# Nanobody mutations against an FeS cluster biogenesis protein

The target is an FeS cluster biogenesis domain-containing protein from Bacillaceae.

Target sequence: MSVNITFTDAAKEMLTPIVAESGRQLKLKYDTNGCGCLVDGVPALWLVDEADEDDLAVETNFVPVLLERSRLIFFDETMTIDVKPGTTVFQLKSPGQMLNGHMPLVKVGSGDER

Starting nanobody, numbered sequentially along its chain: QVQLVESGGGLVQAGGSLRLSCAASGSLISAYTVGWYRQAPGKQRELVAAISNRGRTNYADSVKGRFTISRGNAKNTVYLQMNSLSVEDTAVYYCAAAPALGSPSAVREENYKYWGQGTQVTVSS

Every structure and outcome here is a computed prediction, not a measurement.

1. What does L101→I, in the binder's CDR3, do? Result: Predicted affinity is about unchanged, and the starting design remains the reference. Leucine rests against target A57, while isoleucine finds no steady partner, which suggests that this contact alone contributes little.

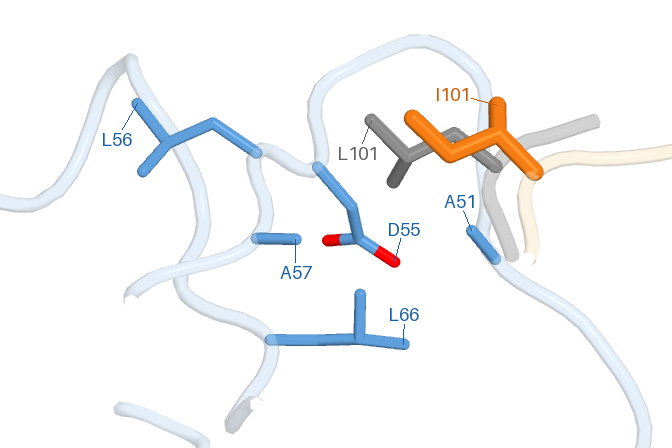
L101→I is shown near target L56 and A57, with the old side chain gray, the new one orange and target residues blue. Each close-up shows one of several predicted models, with close polar atoms joined by dashes; the discussion ignores those that don't recur across predictions.

2. How does A31→F + L101→I, spanning CDR1 and CDR3, fare? Result: The mutant ranks far worse and is dropped. In the reference, binder A31 touches target V63 and binder L101 touches target A57. The mutant cannot be placed reliably on the target, so its contacts offer no explanation.

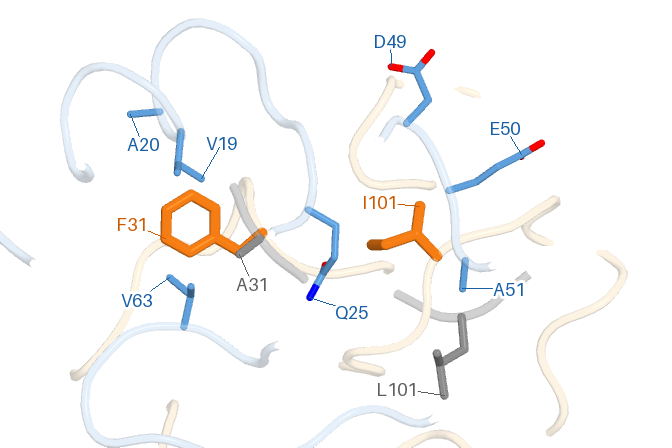
A31→F + L101→I is shown with target V19, A20, Q25 and V63.

3. What follows from N53→R + Y114→R, in CDR2 and CDR3? Result: Predicted affinity decreases, and the reference stands. Binder N53 originally hydrogen-bonds to the backbone of target G23, while binder Y114 lies against target E59 and hydrogen-bonds to it. Long, charged arginines may suit these contacts poorly, but the mutant's placement is too uncertain to tell.

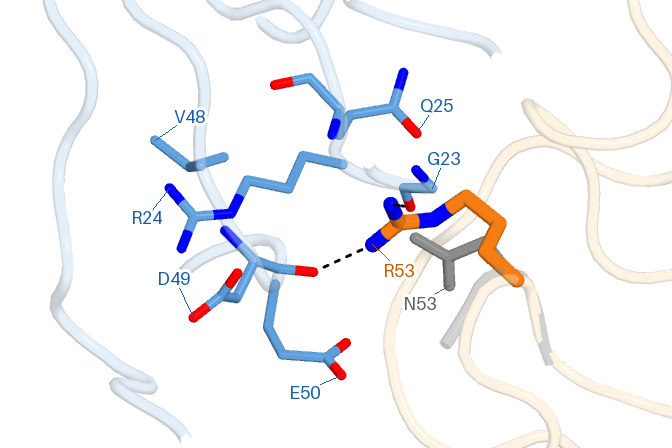
N53→R is shown with target G23, R24, Q25 and D49.

4. How does S27→T + L101→D, in CDR1 and CDR3, compare? Result: It ranks about level and is not adopted. Threonine retains a hydroxyl and keeps serine's hydrogen bond to the backbone of target F62, while aspartate touches target A57 as leucine does. A backbone hydrogen bond between binder Q1 and target T60 disappears without evident net cost.

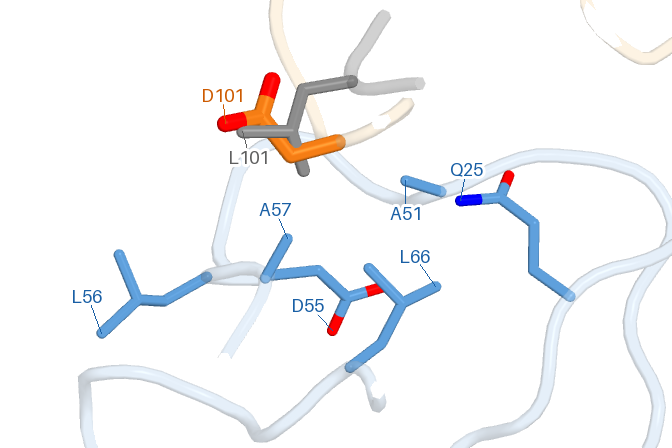
L101→D is shown with target D55, L56 and A57.

5. What is the effect of T33→I + N111→D, in CDR1 and CDR3? Result: Predicted affinity increases, and this mutant becomes the reference. Neither position touches the target steadily before or after, so direct contacts do not explain the gain, and neither mutation can take individual credit.

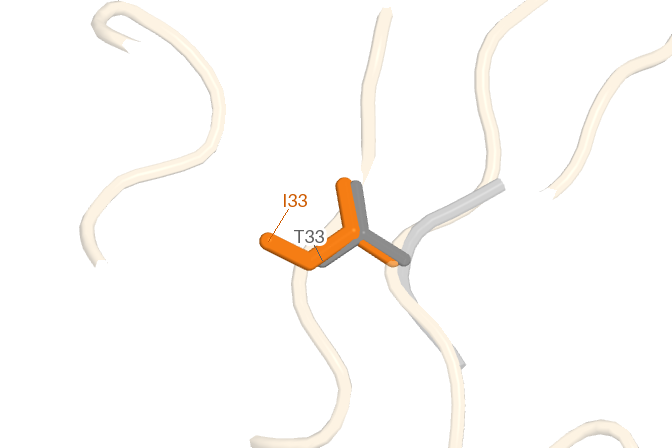
T33→I is shown, with no target residue near enough to draw.

6. What happens with R56→K + A100→K, in CDR2 and CDR3? Result: The mutant is far inferior by the score and is discarded. Binder position 56 has no steady contact in either the current reference or the mutant. Lysine at 100 loses alanine's backbone hydrogen bond to target Q25. Binder P99 shifts from target A57 to E59, binder L101 shifts from target L56 to Q25, and binder S30 leaves target A20. Although binder N53 gains a hydrogen bond to target Q25, the pattern suggests a disturbed fit.

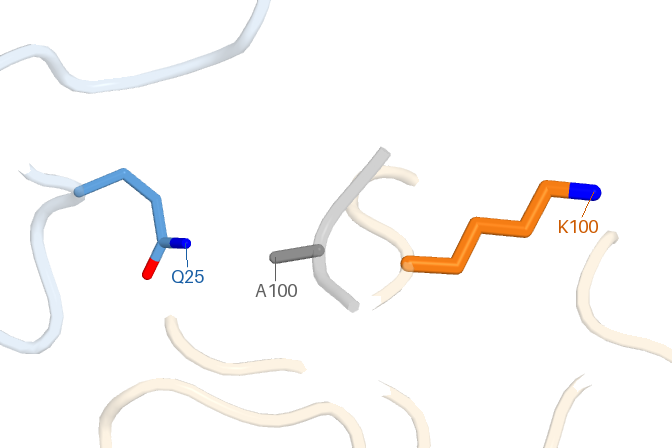
A100→K is shown with target Q25.

7. Where does the CDR3 pair G102→R + P104→V rank? Result: It ranks better, and both mutations join the reference. Neither the old nor the new residues make steady target contacts. Replacing glycine and proline could alter the loop's preferred shape, but the contacts themselves give no reason for the gain.

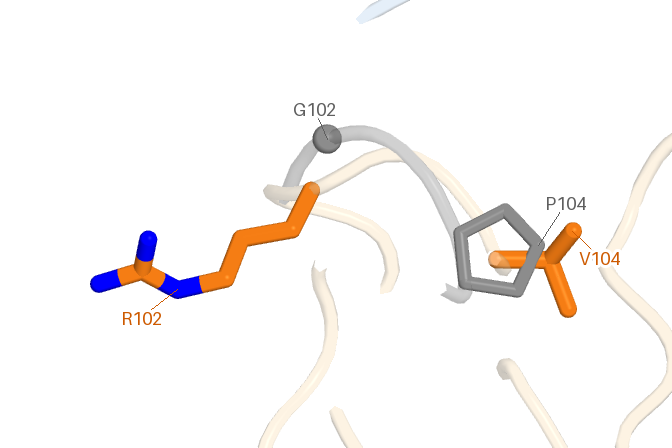
G102→R + P104→V is shown, with no target residue within drawing range.

8. What comes of N53→Q + A100→Q, in CDR2 and CDR3? Result: Predicted affinity decreases sharply, so the reference is kept. The longer amide at 53 only grazes target G23 and Q25, losing the hydrogen bond to G23. Glutamine at 100 trades a backbone hydrogen bond for packing against target Q25, A51 and L66, while binder L101 leaves target L56 and A57. The new packing apparently cannot make up for what is lost.

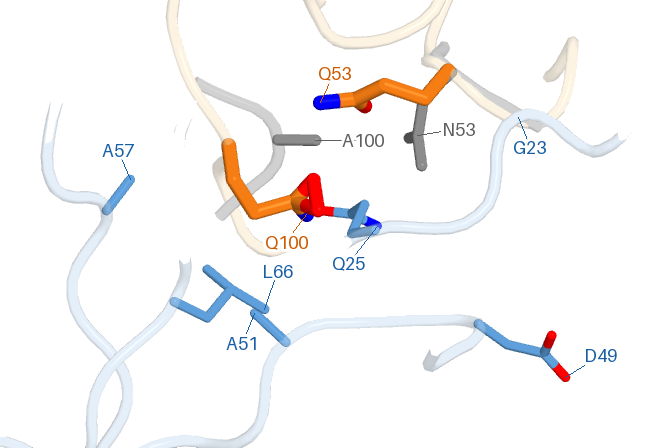
N53→Q + A100→Q is shown with target G23, Q25, A51 and L66.

9. How does the CDR1 pair L28→Y + A31→I perform? Result: It ranks far worse and is set aside. Binder L28 nestles among target T16, V19, A20, F62 and V63, a largely hydrophobic patch. Tyrosine adds a hydrogen bond to target T16 but loses V19 and V63, while isoleucine at 31 reaches target P64 as well as V63. Leucine may fit the patch better, though the two mutations' effects cannot be separated.

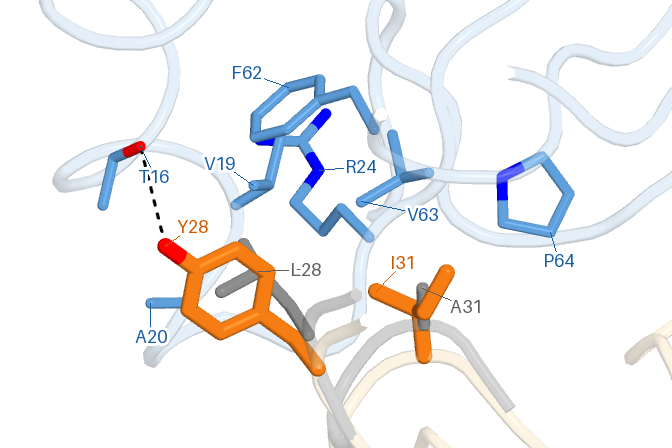
L28→Y + A31→I is shown with target T16, V19, F62, V63 and P64.

10. What does S27→W do on its own in CDR1? Result: Predicted affinity decreases greatly, leaving the reference in place. Tryptophan leans on target T60 but gives up serine's hydrogen bond to the backbone of target F62. Since threonine keeps that bond and is tolerated, this site seems to prefer a small hydroxyl side chain.

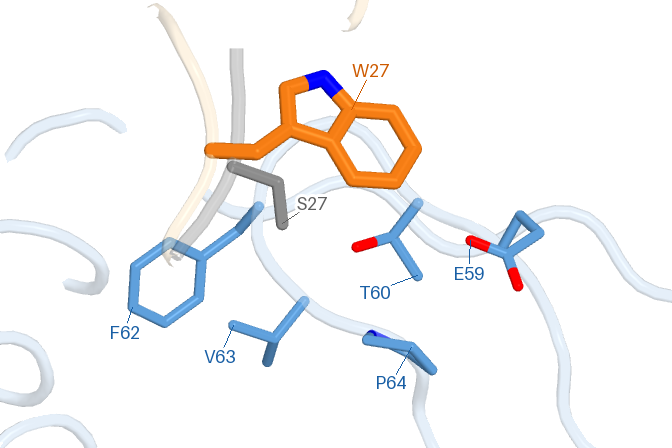
S27→W is shown with target T60, F62 and V63.

11. How does the design respond to R54→W in CDR2? Result: By the score it is far inferior, and the mutation is not kept. Arginine forms a salt bridge with target D49 and a hydrogen bond to the backbone of target S22, despite sitting near the positive target R24. Tryptophan lies against target R24 and D49 and bonds to the latter's backbone. Relieving the charge repulsion apparently does not repay the loss of arginine's polar contacts.

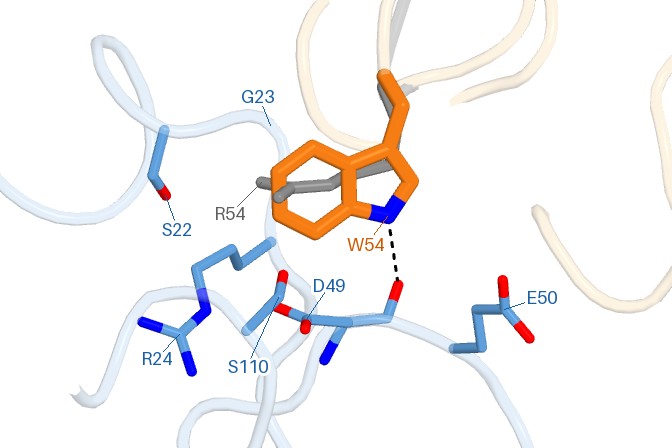
R54→W is shown with target S22, R24 and D49.

12. What about Y32→F + N53→T, in CDR1 and CDR2? Result: The ranking is essentially unchanged, and so the reference stays. Phenylalanine still touches target P64 but lacks the hydroxyl for tyrosine's bond to target E59. Threonine preserves the hydrogen bond to the backbone of target G23. Hydrogen bonds to target A20, S22 and Q25 also lapse, perhaps offset by new packing against target D49 and Q25.

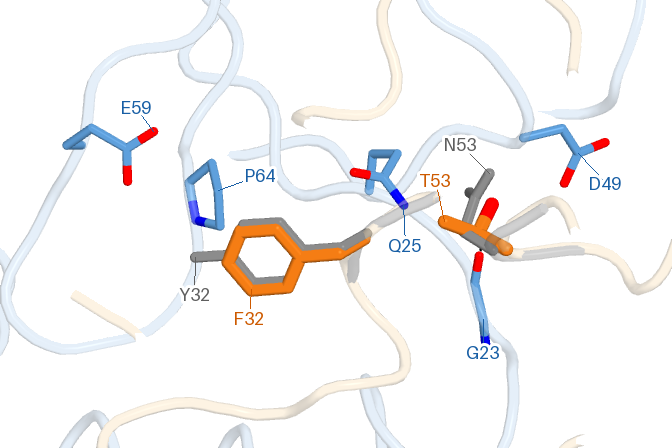
Y32→F + N53→T is shown with target G23, E59 and P64.

13. What is the outcome of G26→E in CDR1? Result: The mutant ranks far worse and is rejected. Glycine only brushes target N61 and F62, and glutamate makes no steady contact. However, binder S27 loses its bond to target F62, and binder A31 loses target V63. A new bond from binder K75 to target S22 does not compensate. Glycine's small size or backbone freedom may help CDR1 settle into place.

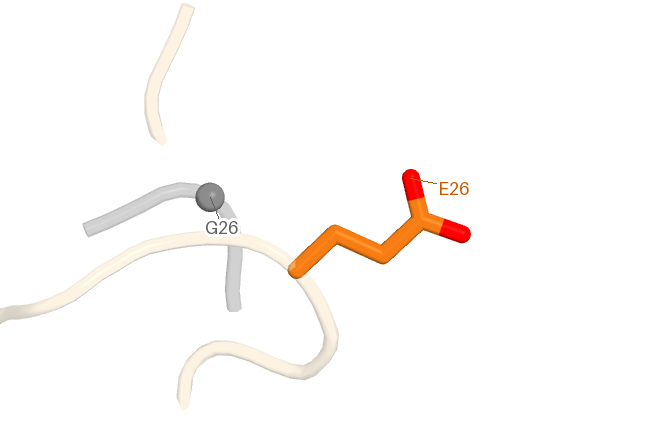
G26→E is shown with the old binder overlaid on the new pose and no target residue close enough to draw.

14. How does S27→D + Y32→L, both in CDR1, turn out? Result: There is a large decrease in predicted affinity, and the reference holds. The new residues still touch target F62 and P64, respectively, but the hydrogen bonds to target F62 and E59 vanish, and binder A31 leaves target V63. Charged aspartate cannot donate a hydrogen bond as serine's hydroxyl can, which may matter, as may the loss of the ring at 32.

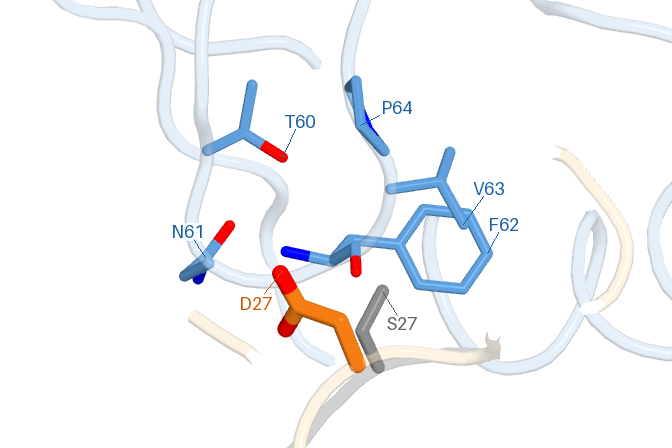
S27→D is shown with target T60, N61 and F62.

15. What does N53→D alone do in CDR2? Result: It is inferior by the score and is not carried forward. Aspartate hydrogen-bonds to target Q25 instead of the backbone of target G23, and binder A100 gives way to binder A31 in making a backbone bond to Q25. Since size barely changes, the likely cause is the lost amide donor or the added negative charge near target D49.

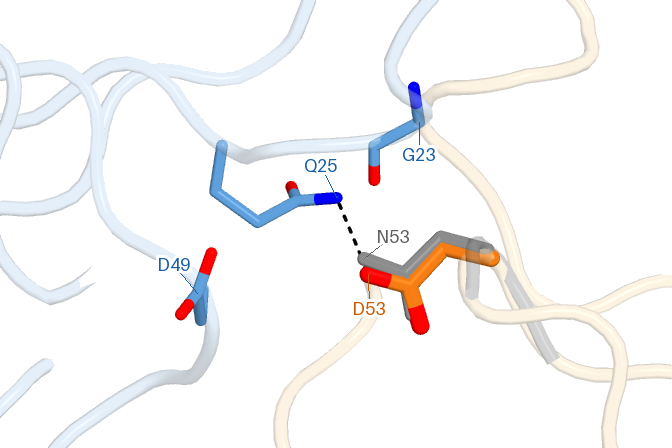
N53→D is shown with target G23, Q25 and D49.

16. Where does N53→S + L101→I, in CDR2 and CDR3, stand? Result: Predicted affinity stays about the same, and the reference is retained. Serine keeps the bond to the backbone of target G23 and adds one to target Q25, while isoleucine matches leucine's contacts with target L56 and A57. Like threonine, serine appears to be a workable short donor at 53.

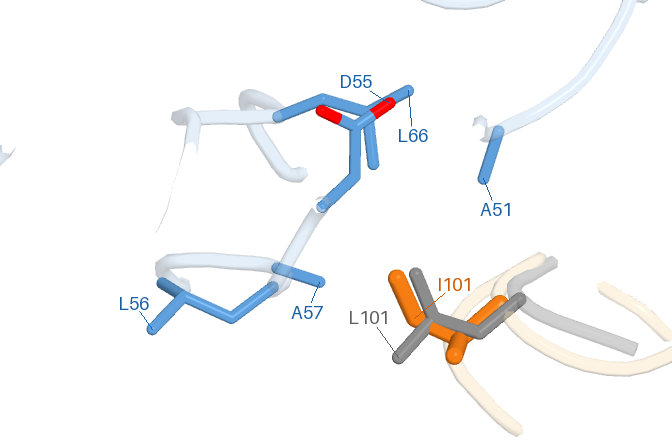
L101→I is shown with target L56, A57 and L66.

17. What happens with L28→Y + R54→D, in CDR1 and CDR2? Result: The mutant ranks worse and is dropped. Tyrosine again misses target V19, although it keeps leucine's other partners. Aspartate at 54 loses all of arginine's steady contacts, including the salt bridge to target D49, which it would be expected to repel. Either mutation could contribute.

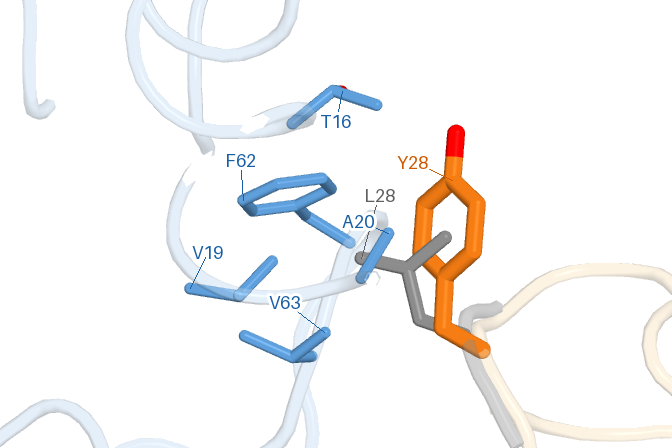
L28→Y is shown with target T16, V19, A20, F62 and V63.

18. How does A31→F fare alone in CDR1? Result: It is superior by the score and becomes the reference. Alanine touches only target V63, whereas phenylalanine reaches target V19, Q25, L26, V63 and P64, and its backbone takes over from binder A100 in hydrogen-bonding to Q25. Binder S30 gains a bond to target A20, and binder framework residues N73 and A74 meet target E21. The ring plausibly fills a mostly hydrophobic space that alanine leaves open. Mutant 2 carries the same mutation alongside L101→I on an earlier reference, so context seems to matter.

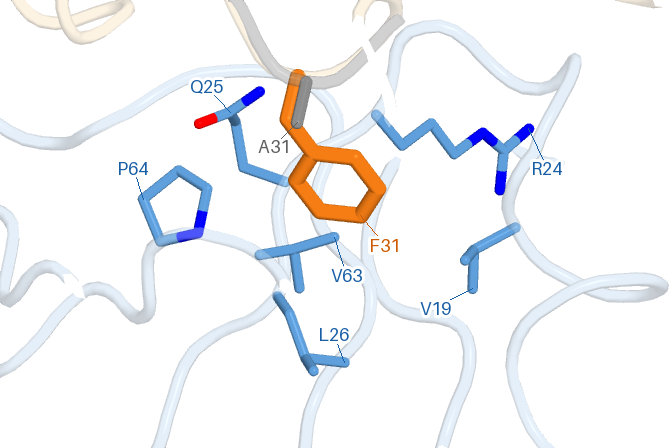
A31→F is shown with target V19, Q25, L26, V63 and P64.

Mutant 18 is the best design overall. It carries A31→F + T33→I + G102→R + P104→V + N111→D, ranks far better than the starting nanobody and has a confidently predicted interface.

Final sequence: QVQLVESGGGLVQAGGSLRLSCAASGSLISFYIVGWYRQAPGKQRELVAAISNRGRTNYADSVKGRFTISRGNAKNTVYLQMNSLSVEDTAVYYCAAAPALRSVSAVREEDYKYWGQGTQVTVSS

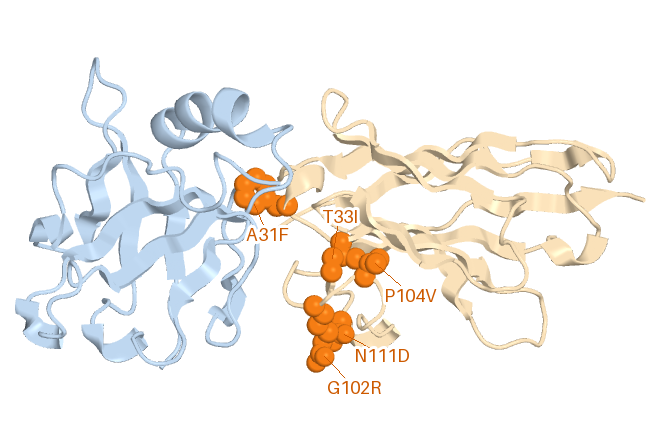
The final complex is shown with the target pale blue, the binder pale orange and side chains that differ from the start as orange spheres.

Against this target, the predictions favor a binder whose CDR1 covers the hydrophobic surface around target V19, F62, V63 and P64. That means leucine at binder position 28, phenylalanine at 31 and probably an aromatic ring at 32, supported by glycine at 26 and a small hydroxyl side chain at 27. In CDR2, they favor a short donor at 53 (asparagine, serine or threonine) for the backbone of target G23, and arginine at 54 for target D49. In CDR3, binder P99 and L101 cover target A57 and binder Y114 meets target E59, with position 101 fairly tolerant. The binder pairs I33 with D111 and R102 with V104 are also favored, despite making no steady contact.

The predictions argue against glutamate at binder position 26, tryptophan at 27 or 54, and aspartate at 53. Less certainly, because they appear only in pairs, they also disfavor aspartate at 27 or 54, tyrosine at 28, and long side chains at 53 or 100. Added bulk is favored where it seems to fill open hydrophobic space, and disfavored where it costs the hydrogen bonds to target F62 and G23 or the salt bridge to target D49.